The target is a protein tyrosine phosphatase from Gammaproteobacteria.

Target sequence: MPSGGHGGRVRNTVSRVFNHILVVCTGNICRSPMAEALLRARLGRRVRQVASAGTGALVGFPADPLAVEVAAEHGLDLSAHRARQVALPLLSSADLILTLDQSHSDWLNRHYPQLRGRVHKLLRWCGNADVQDPYQRPRAAFVQAFTDIEAGVEDWLQRL

Starting nanobody, numbered sequentially along the chain: QVQLQESGGGLVQAGGSLRLSCAASGRGFRISTSGWFRQAPGKEREFVAAIRSVGGLTNYADSVKGRFTISRDNAKNTVYLQMNSLKPEDTAVYYCAAHAELASGEYENYWGQGTQVTVSS

The two are predicted to dock like this:
Amino acid sequence: MPSGGHGGRVRNTVSRVFNHILVVCTGNICRSPMAEALLRARLGRRVRQVASAGTGALVGFPADPLAVEVAAEHGLDLSAHRARQVALPLLSSADLILTLDQSHSDWLNRHYPQLRGRVHKLLRWCGNADVQDPYQRPRAAFVQAFTDIEAGVEDWLQRL
Amino acid sequence: QVQLQESGGGLVQAGGSLRLSCAASGRGFRISTSGWFRQAPGKEREFVAAIRSVGGLTNYADSVKGRFTISRDNAKNTVYLQMNSLKPEDTAVYYCAAHAELASGEYENYWGQGTQVTVSS
């Protein structure tokens, strides 16, 4: 059983258990599959579902080989991942939508303004920074993206 | 708009080879990734191979590794799938796919109409 709350913390009057988290990037093969897998691993039973999608996804493609490699070094298996396009049914089922960079947030706010209150950047608590797009870049870019994703996930774990 | 046209399908005996081509045409786009998918009767469409425009990084489904090779000819804006050591299980309609950045900055997926590959035992 969790012990009592931390003193001095002010919480939103609407208290929610996040059941479904959706992670969004552009292609859904590099950043969001790594973030999805990490969130799922770290949250475990604290969340019912973690998924990912892309604003301009490589629909049906597997995760980028470098994303698979980097994730595997951290014990995360991306081999079953298949990219999918953001669509209203998927968005509507999500309690929390986490974006990898500002362009994804802008895209969602433009196409689905009714969901604005659910959309937050993964790095919201890290200066609201962007996770740089490693797509078609060397392995080092994927390592950096994973590092940034890990920092963002750790911060969100403190708030979920 | 991007248009994709596959060619090179047909009937081949098990153990044989085929080379599929996919020519991309149109204006106002830059292809970021090209790929091949296939769909056998009664099955879902499945990934076969992909090649990135920058650096030429390739990716293959486990079922075709070592037998199939994807390649590009940038001058012809054409992607190839060399299929060797064909098996009856490779029988399917093969679709070319491209992920492209448009002049607007948006990304879109494009699919060809498919070409039939039949591998007889």

All structures and binding effects described here are computed predictions, and none has been measured.

The first candidate pairs G35E in the nanobody's CDR1 with N59T in CDR2. G35 only grazes the target's F61, while N59 rests against the target's P65. The pair scores far below the starting design, and no reliable binding pose emerges. A charged glutamate may fit poorly beside an aromatic ring, though either swap could be responsible.

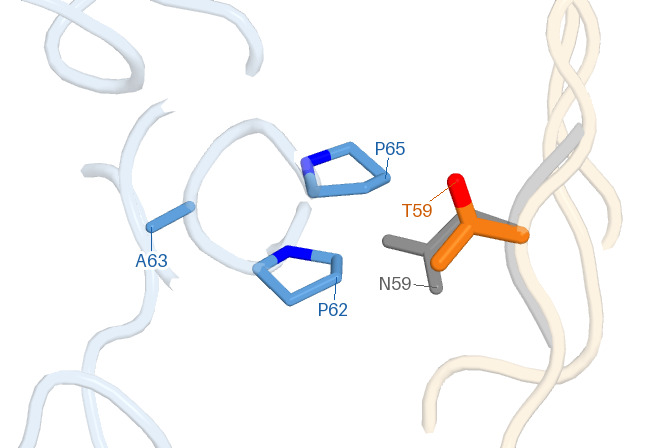
N59T laid onto the earlier pose near target P62, A63 and P65, with the old side chain gray, the new one orange and the target blue. In every panel, a dashed line is a polar contact in that particular model; the description keeps to bonds found in a majority of the models.

Next come S32Y and N59D. The nanobody's S32 lies against target Y135 and hydrogen-bonds to it, and its backbone bonds to both Y135 and Q136. This candidate also scores far below the parent sequence, the best design so far. With no dependable pose, the contacts cannot distinguish crowding by tyrosine from an unwelcome charge near P65.

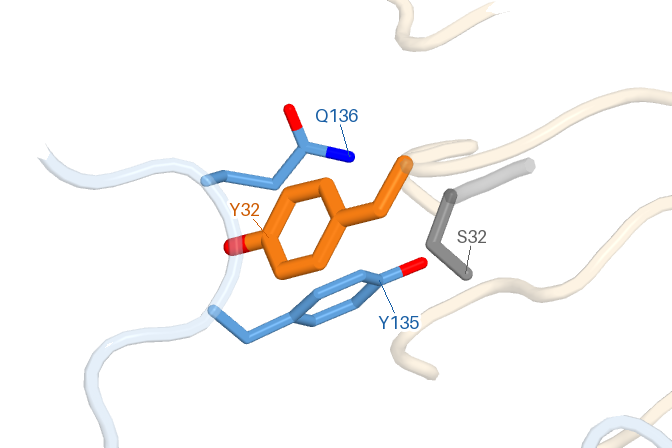
S32Y beside target Y135 and Q136.

T33L changes a CDR1 threonine that nestles against target L58 and F61 and hydrogen-bonds to Y135. The result scores far below the parent sequence. Leucine keeps the nonpolar contacts but has no hydroxyl for Y135. Elsewhere, the nanobody's S32 and R52 lose contacts with Q136, and its H99 loses a bond to the backbone of target G56, suggesting that the larger side chain unsettles its neighbors.

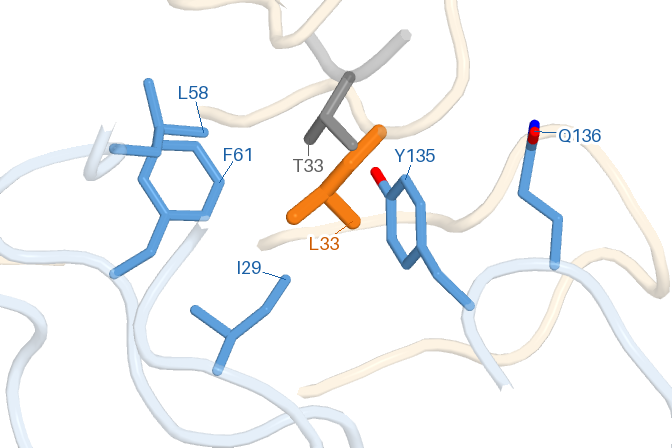
T33L among target L58, F61, Y135 and Q136.

In CDR3, Y107E replaces a tyrosine lying against target T26 and G56. It scores far below the parent sequence and yields no trustworthy pose. Glutamate probably cannot cover this small, uncharged patch as a flat ring does.

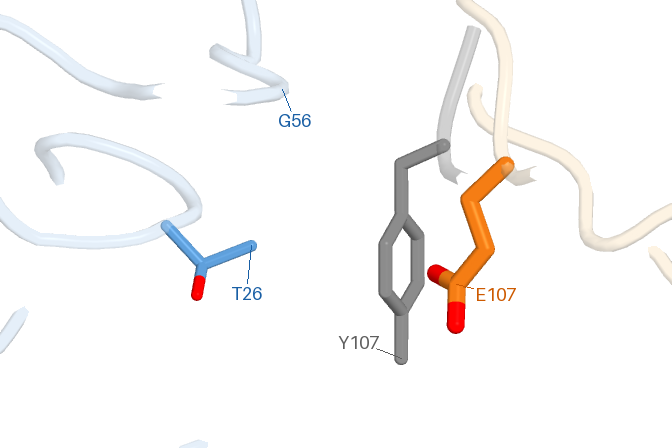
Y107E laid onto the earlier pose, by target T26 and G56.

G35Q and N109G alter the glycine near target F61 and a CDR3 asparagine that hydrogen-bonds to the backbone of target A57. Together they score far below the parent sequence, again without a convincing pose. Both candidates with a long side chain at 35 have fared badly, which hints at limited room, but each carries a second swap.

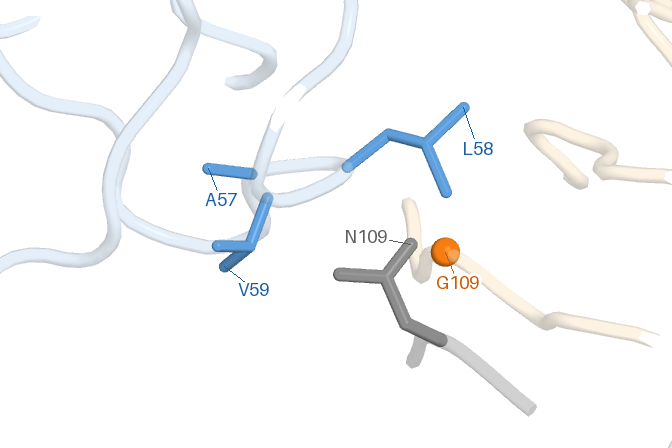
N109G beside target A57, L58 and V59.

T33V and N59M revisit the threonine touching target L58, F61 and Y135 and the asparagine on P65. This combination scores below the parent sequence. Methionine still touches P65, and valine retains L58 and F61 but cannot bond to Y135. Valine is nearly threonine's shape, so the missing hydroxyl is a plausible cost, as with leucine, although methionine may contribute.

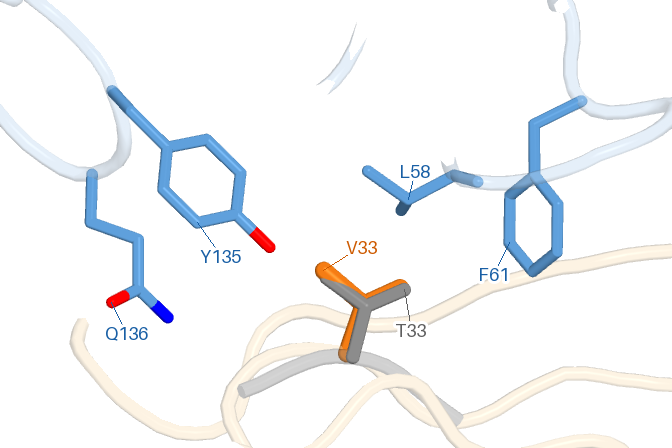
T33V among target L58, F61, Y135 and Q136.

R52S shortens a CDR2 arginine that forms a salt bridge with target D64 and leans on Q136. The candidate scores above the parent sequence and takes its place. Serine still touches Q136, but the salt bridge disappears, as do the contacts of nanobody S32 with Y135 and L57 with P65, apart from backbone bonding. These losses do not explain the gain, though they suggest the salt bridge is dispensable here.

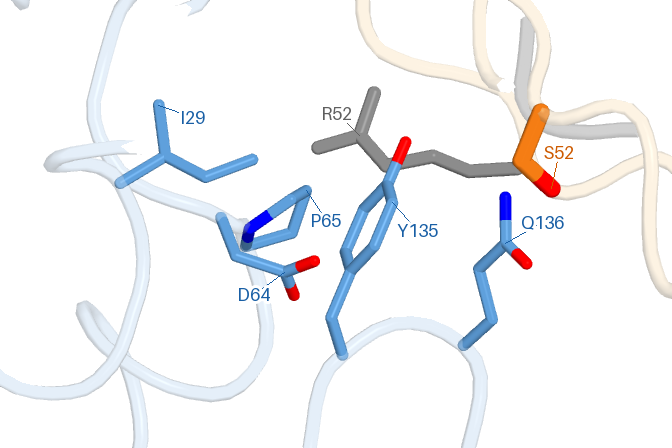
R52S near target D64, P65, Y135 and Q136.

On this new parent, S32G and N109L replace a serine whose backbone bonds to target Q136 and an asparagine that bonds to the A57 backbone and touches V59. The pair scores above the parent sequence, and both swaps are carried forward. Glycine only brushes Y135 and Q136, while leucine settles against L58 and V59. The nanobody's T33 now bonds to Y135 through a backbone contact, its L57 reaches L66, its N59 shifts from P65 to P62, and its F47 leaves F61. Matching leucine to a nonpolar patch is a likely benefit, but neither swap is tested alone.

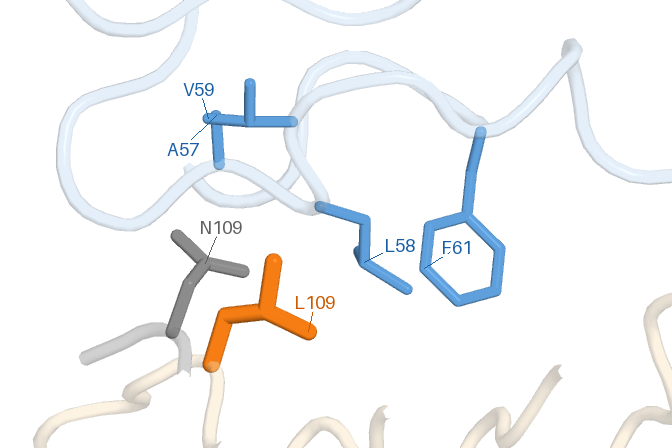
N109L beside target A57, L58, V59 and F61.

R30S and A97F change a CDR1 arginine that skims target Q136 and a CDR3 alanine that sits against F61. They score far below the parent sequence, with no credible pose. A ring may overfill the space that alanine leaves for F61, although an effect of losing the arginine cannot be excluded.

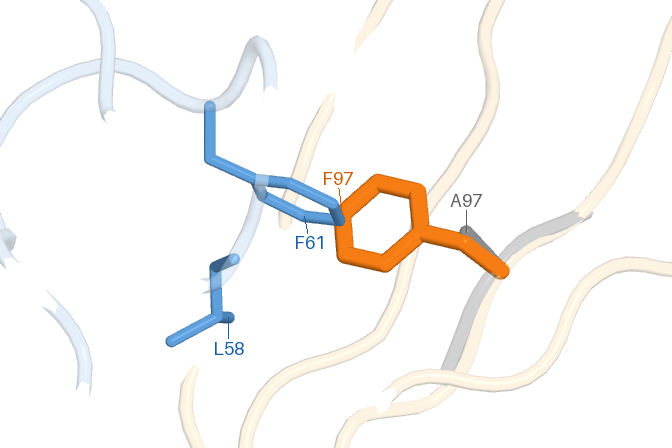
A97F laid onto the earlier pose, by target L58 and F61.

Another candidate combines N59D, at the asparagine now touching target P62, with A97N, at the alanine against F61. It too scores far below the parent sequence. The nanobody is modelled in a different pose, where D59 forms a salt bridge with target R116 and N97 hydrogen-bonds to R118 and the Q114 backbone. These bonds belong to another site, and the added polarity may suit the original nonpolar surface poorly.

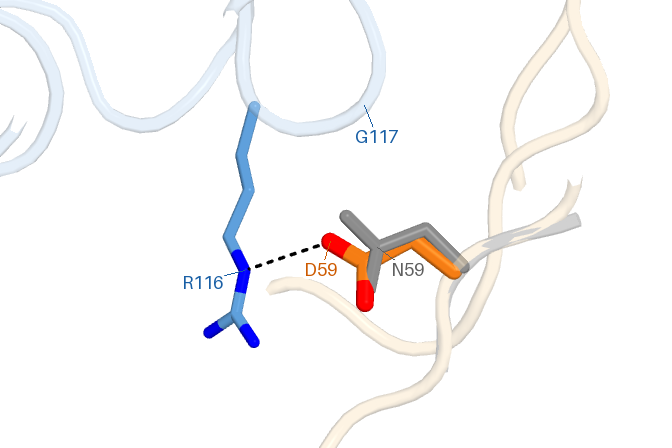
N59D near target R116 and G117, with the old binder laid onto the new pose.

G32L and S52R replace the glycine brushing target Y135 and Q136 and a serine that by now has no steady target contact. The candidate scores above the parent sequence and becomes the new parent. Leucine lies against Y135 and Q136, with a backbone bond to Q136. The restored arginine regains D64 and Q136 and also bonds to the R137 backbone. The nanobody's T33 hydrogen-bonds to both Y135 and Q136, and its F47 returns to F61, although its N59 leaves P62 and its Y107 gives up a contact with Y135. A closer hold on the target's Y135 loop probably helps. Because removing arginine was favorable earlier, its value may depend on its neighbors, or leucine may supply the gain.

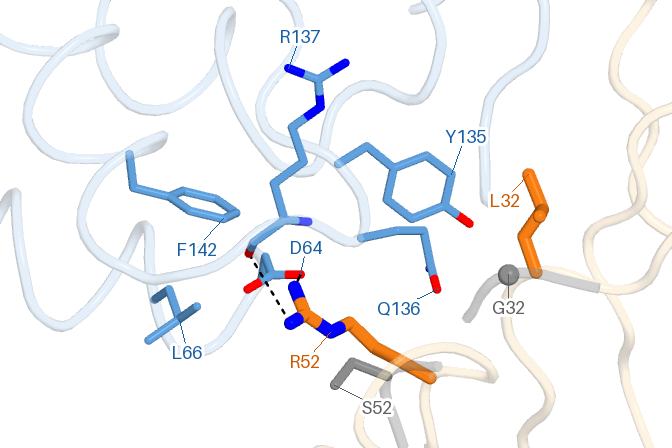
S52R and G32L near target D64, Y135, Q136 and R137.

Y107F removes the hydroxyl from the nanobody tyrosine resting on target T26. It scores about level with the parent sequence, which is retained. Phenylalanine keeps the T26 contact, while the nanobody's R52 loses its bond to R137. Given the glutamate result, the ring seems to matter more than its hydroxyl.

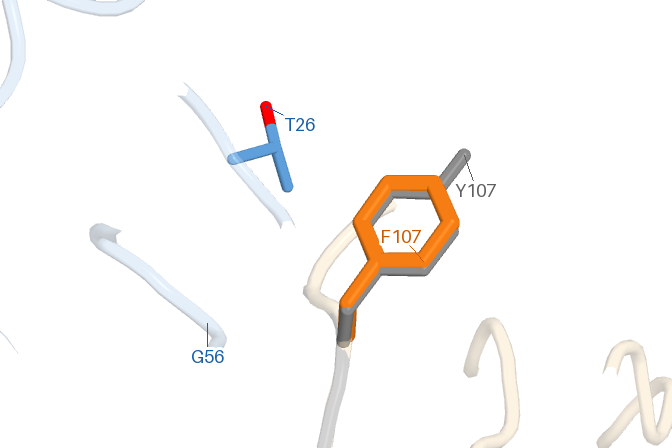
Y107F by target T26 and G56.

R52L and H99F replace the arginine engaging target D64, Q136 and R137, and a CDR3 histidine that touches L58 and Y135 and hydrogen-bonds to Y135 and the G56 backbone. This pair scores far below the parent sequence and finds no reliable pose. Neither new side chain can hydrogen-bond. Since arginine was once dispensable, losing histidine is the likelier cause, though the two are not separated.

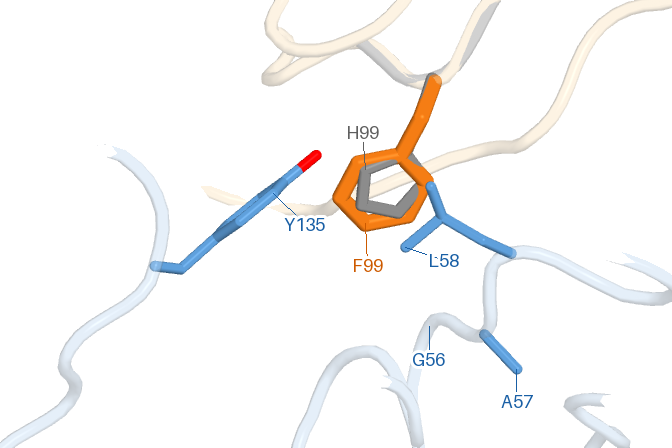
H99F laid onto the earlier pose, among target G56, A57, L58 and Y135.

A50T and Y107H act on a CDR2 alanine against target F61 and the tyrosine on T26. The candidate scores below the parent sequence. Threonine touches F61 and P62, but histidine makes no lasting contact. The nanobody's T33 also loses L58, its F47 loses F61, and its V54 loses a backbone bond to Q136. Extra bulk beside F61, a smaller and more polar ring at 107, or both may loosen the fit.

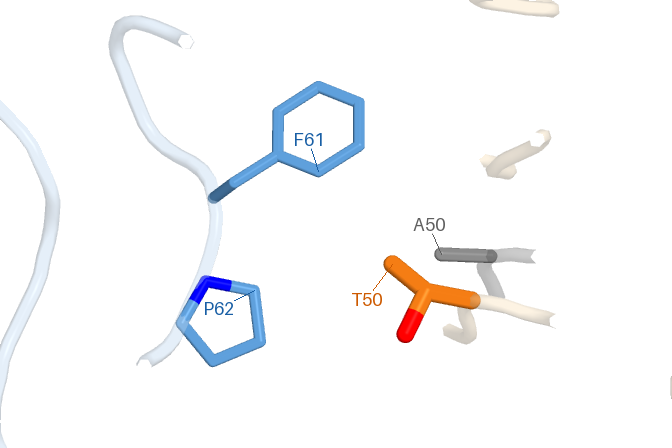
A50T beside target F61 and P62.

S53M and L109W exchange a CDR2 serine hydrogen-bonded to target Q136 and the leucine that now covers L58, V59 and F61. They score far below the parent sequence, leaving no dependable pose. Methionine gives up the hydroxyl, and tryptophan may be too large for the patch, so either could account for the drop.

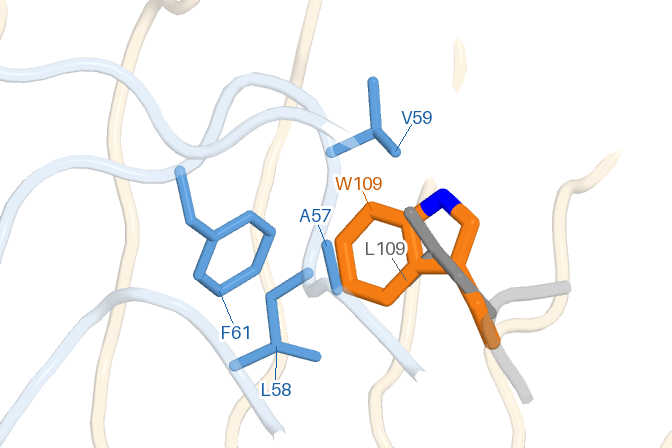
L109W beside target A57, L58, V59 and F61.

The best design is therefore the one produced by G32L and S52R. It scores far above the start, with a confidently predicted interface, yet differs only by S32L and N109L because position 52 has returned to arginine.

Final sequence: QVQLQESGGGLVQAGGSLRLSCAASGRGFRILTSGWFRQAPGKEREFVAAIRSVGGLTNYADSVKGRFTISRDNAKNTVYLQMNSLKPEDTAVYYCAAHAELASGEYELYWGQGTQVTVSS

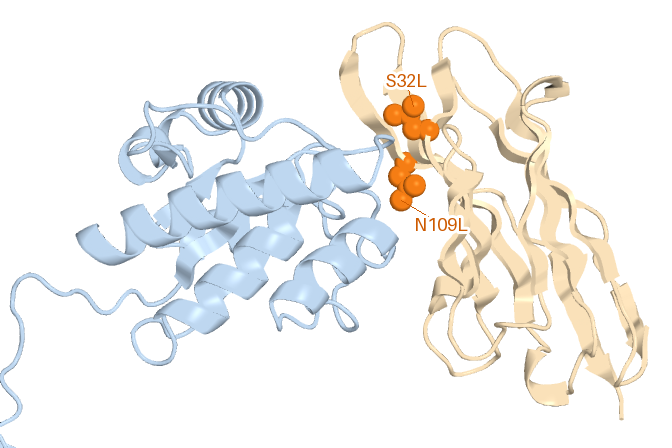
The whole final complex, with the target pale blue, the nanobody pale orange and side chains that differ from the start as orange spheres.

The predictions favor a binder that holds two target loops. Around target L58, V59 and F61, they favor nonpolar contact from the nanobody's framework F37 and F47 and from leucine at 109, with small residues at 35, 50 and 97. At target Y135 and Q136, they favor leucine at 32 alongside hydrogen bonds from T33, S53 and the V54 backbone. The nanobody's T33 and H99 touch both loops, and each appears to need its mix of shape and hydrogen bonding. Tyrosine or phenylalanine at 107 suits target T26, while arginine at 52 can pair with target D64 but is not consistently preferred.

The predictions argue against purely nonpolar replacements for T33 and against glutamate at 107. More tentatively, since the evidence comes from paired swaps, they disfavor added bulk around target F61, aspartate at nanobody position 59, and the loss of hydrogen-bonding side chains at 53 and 99.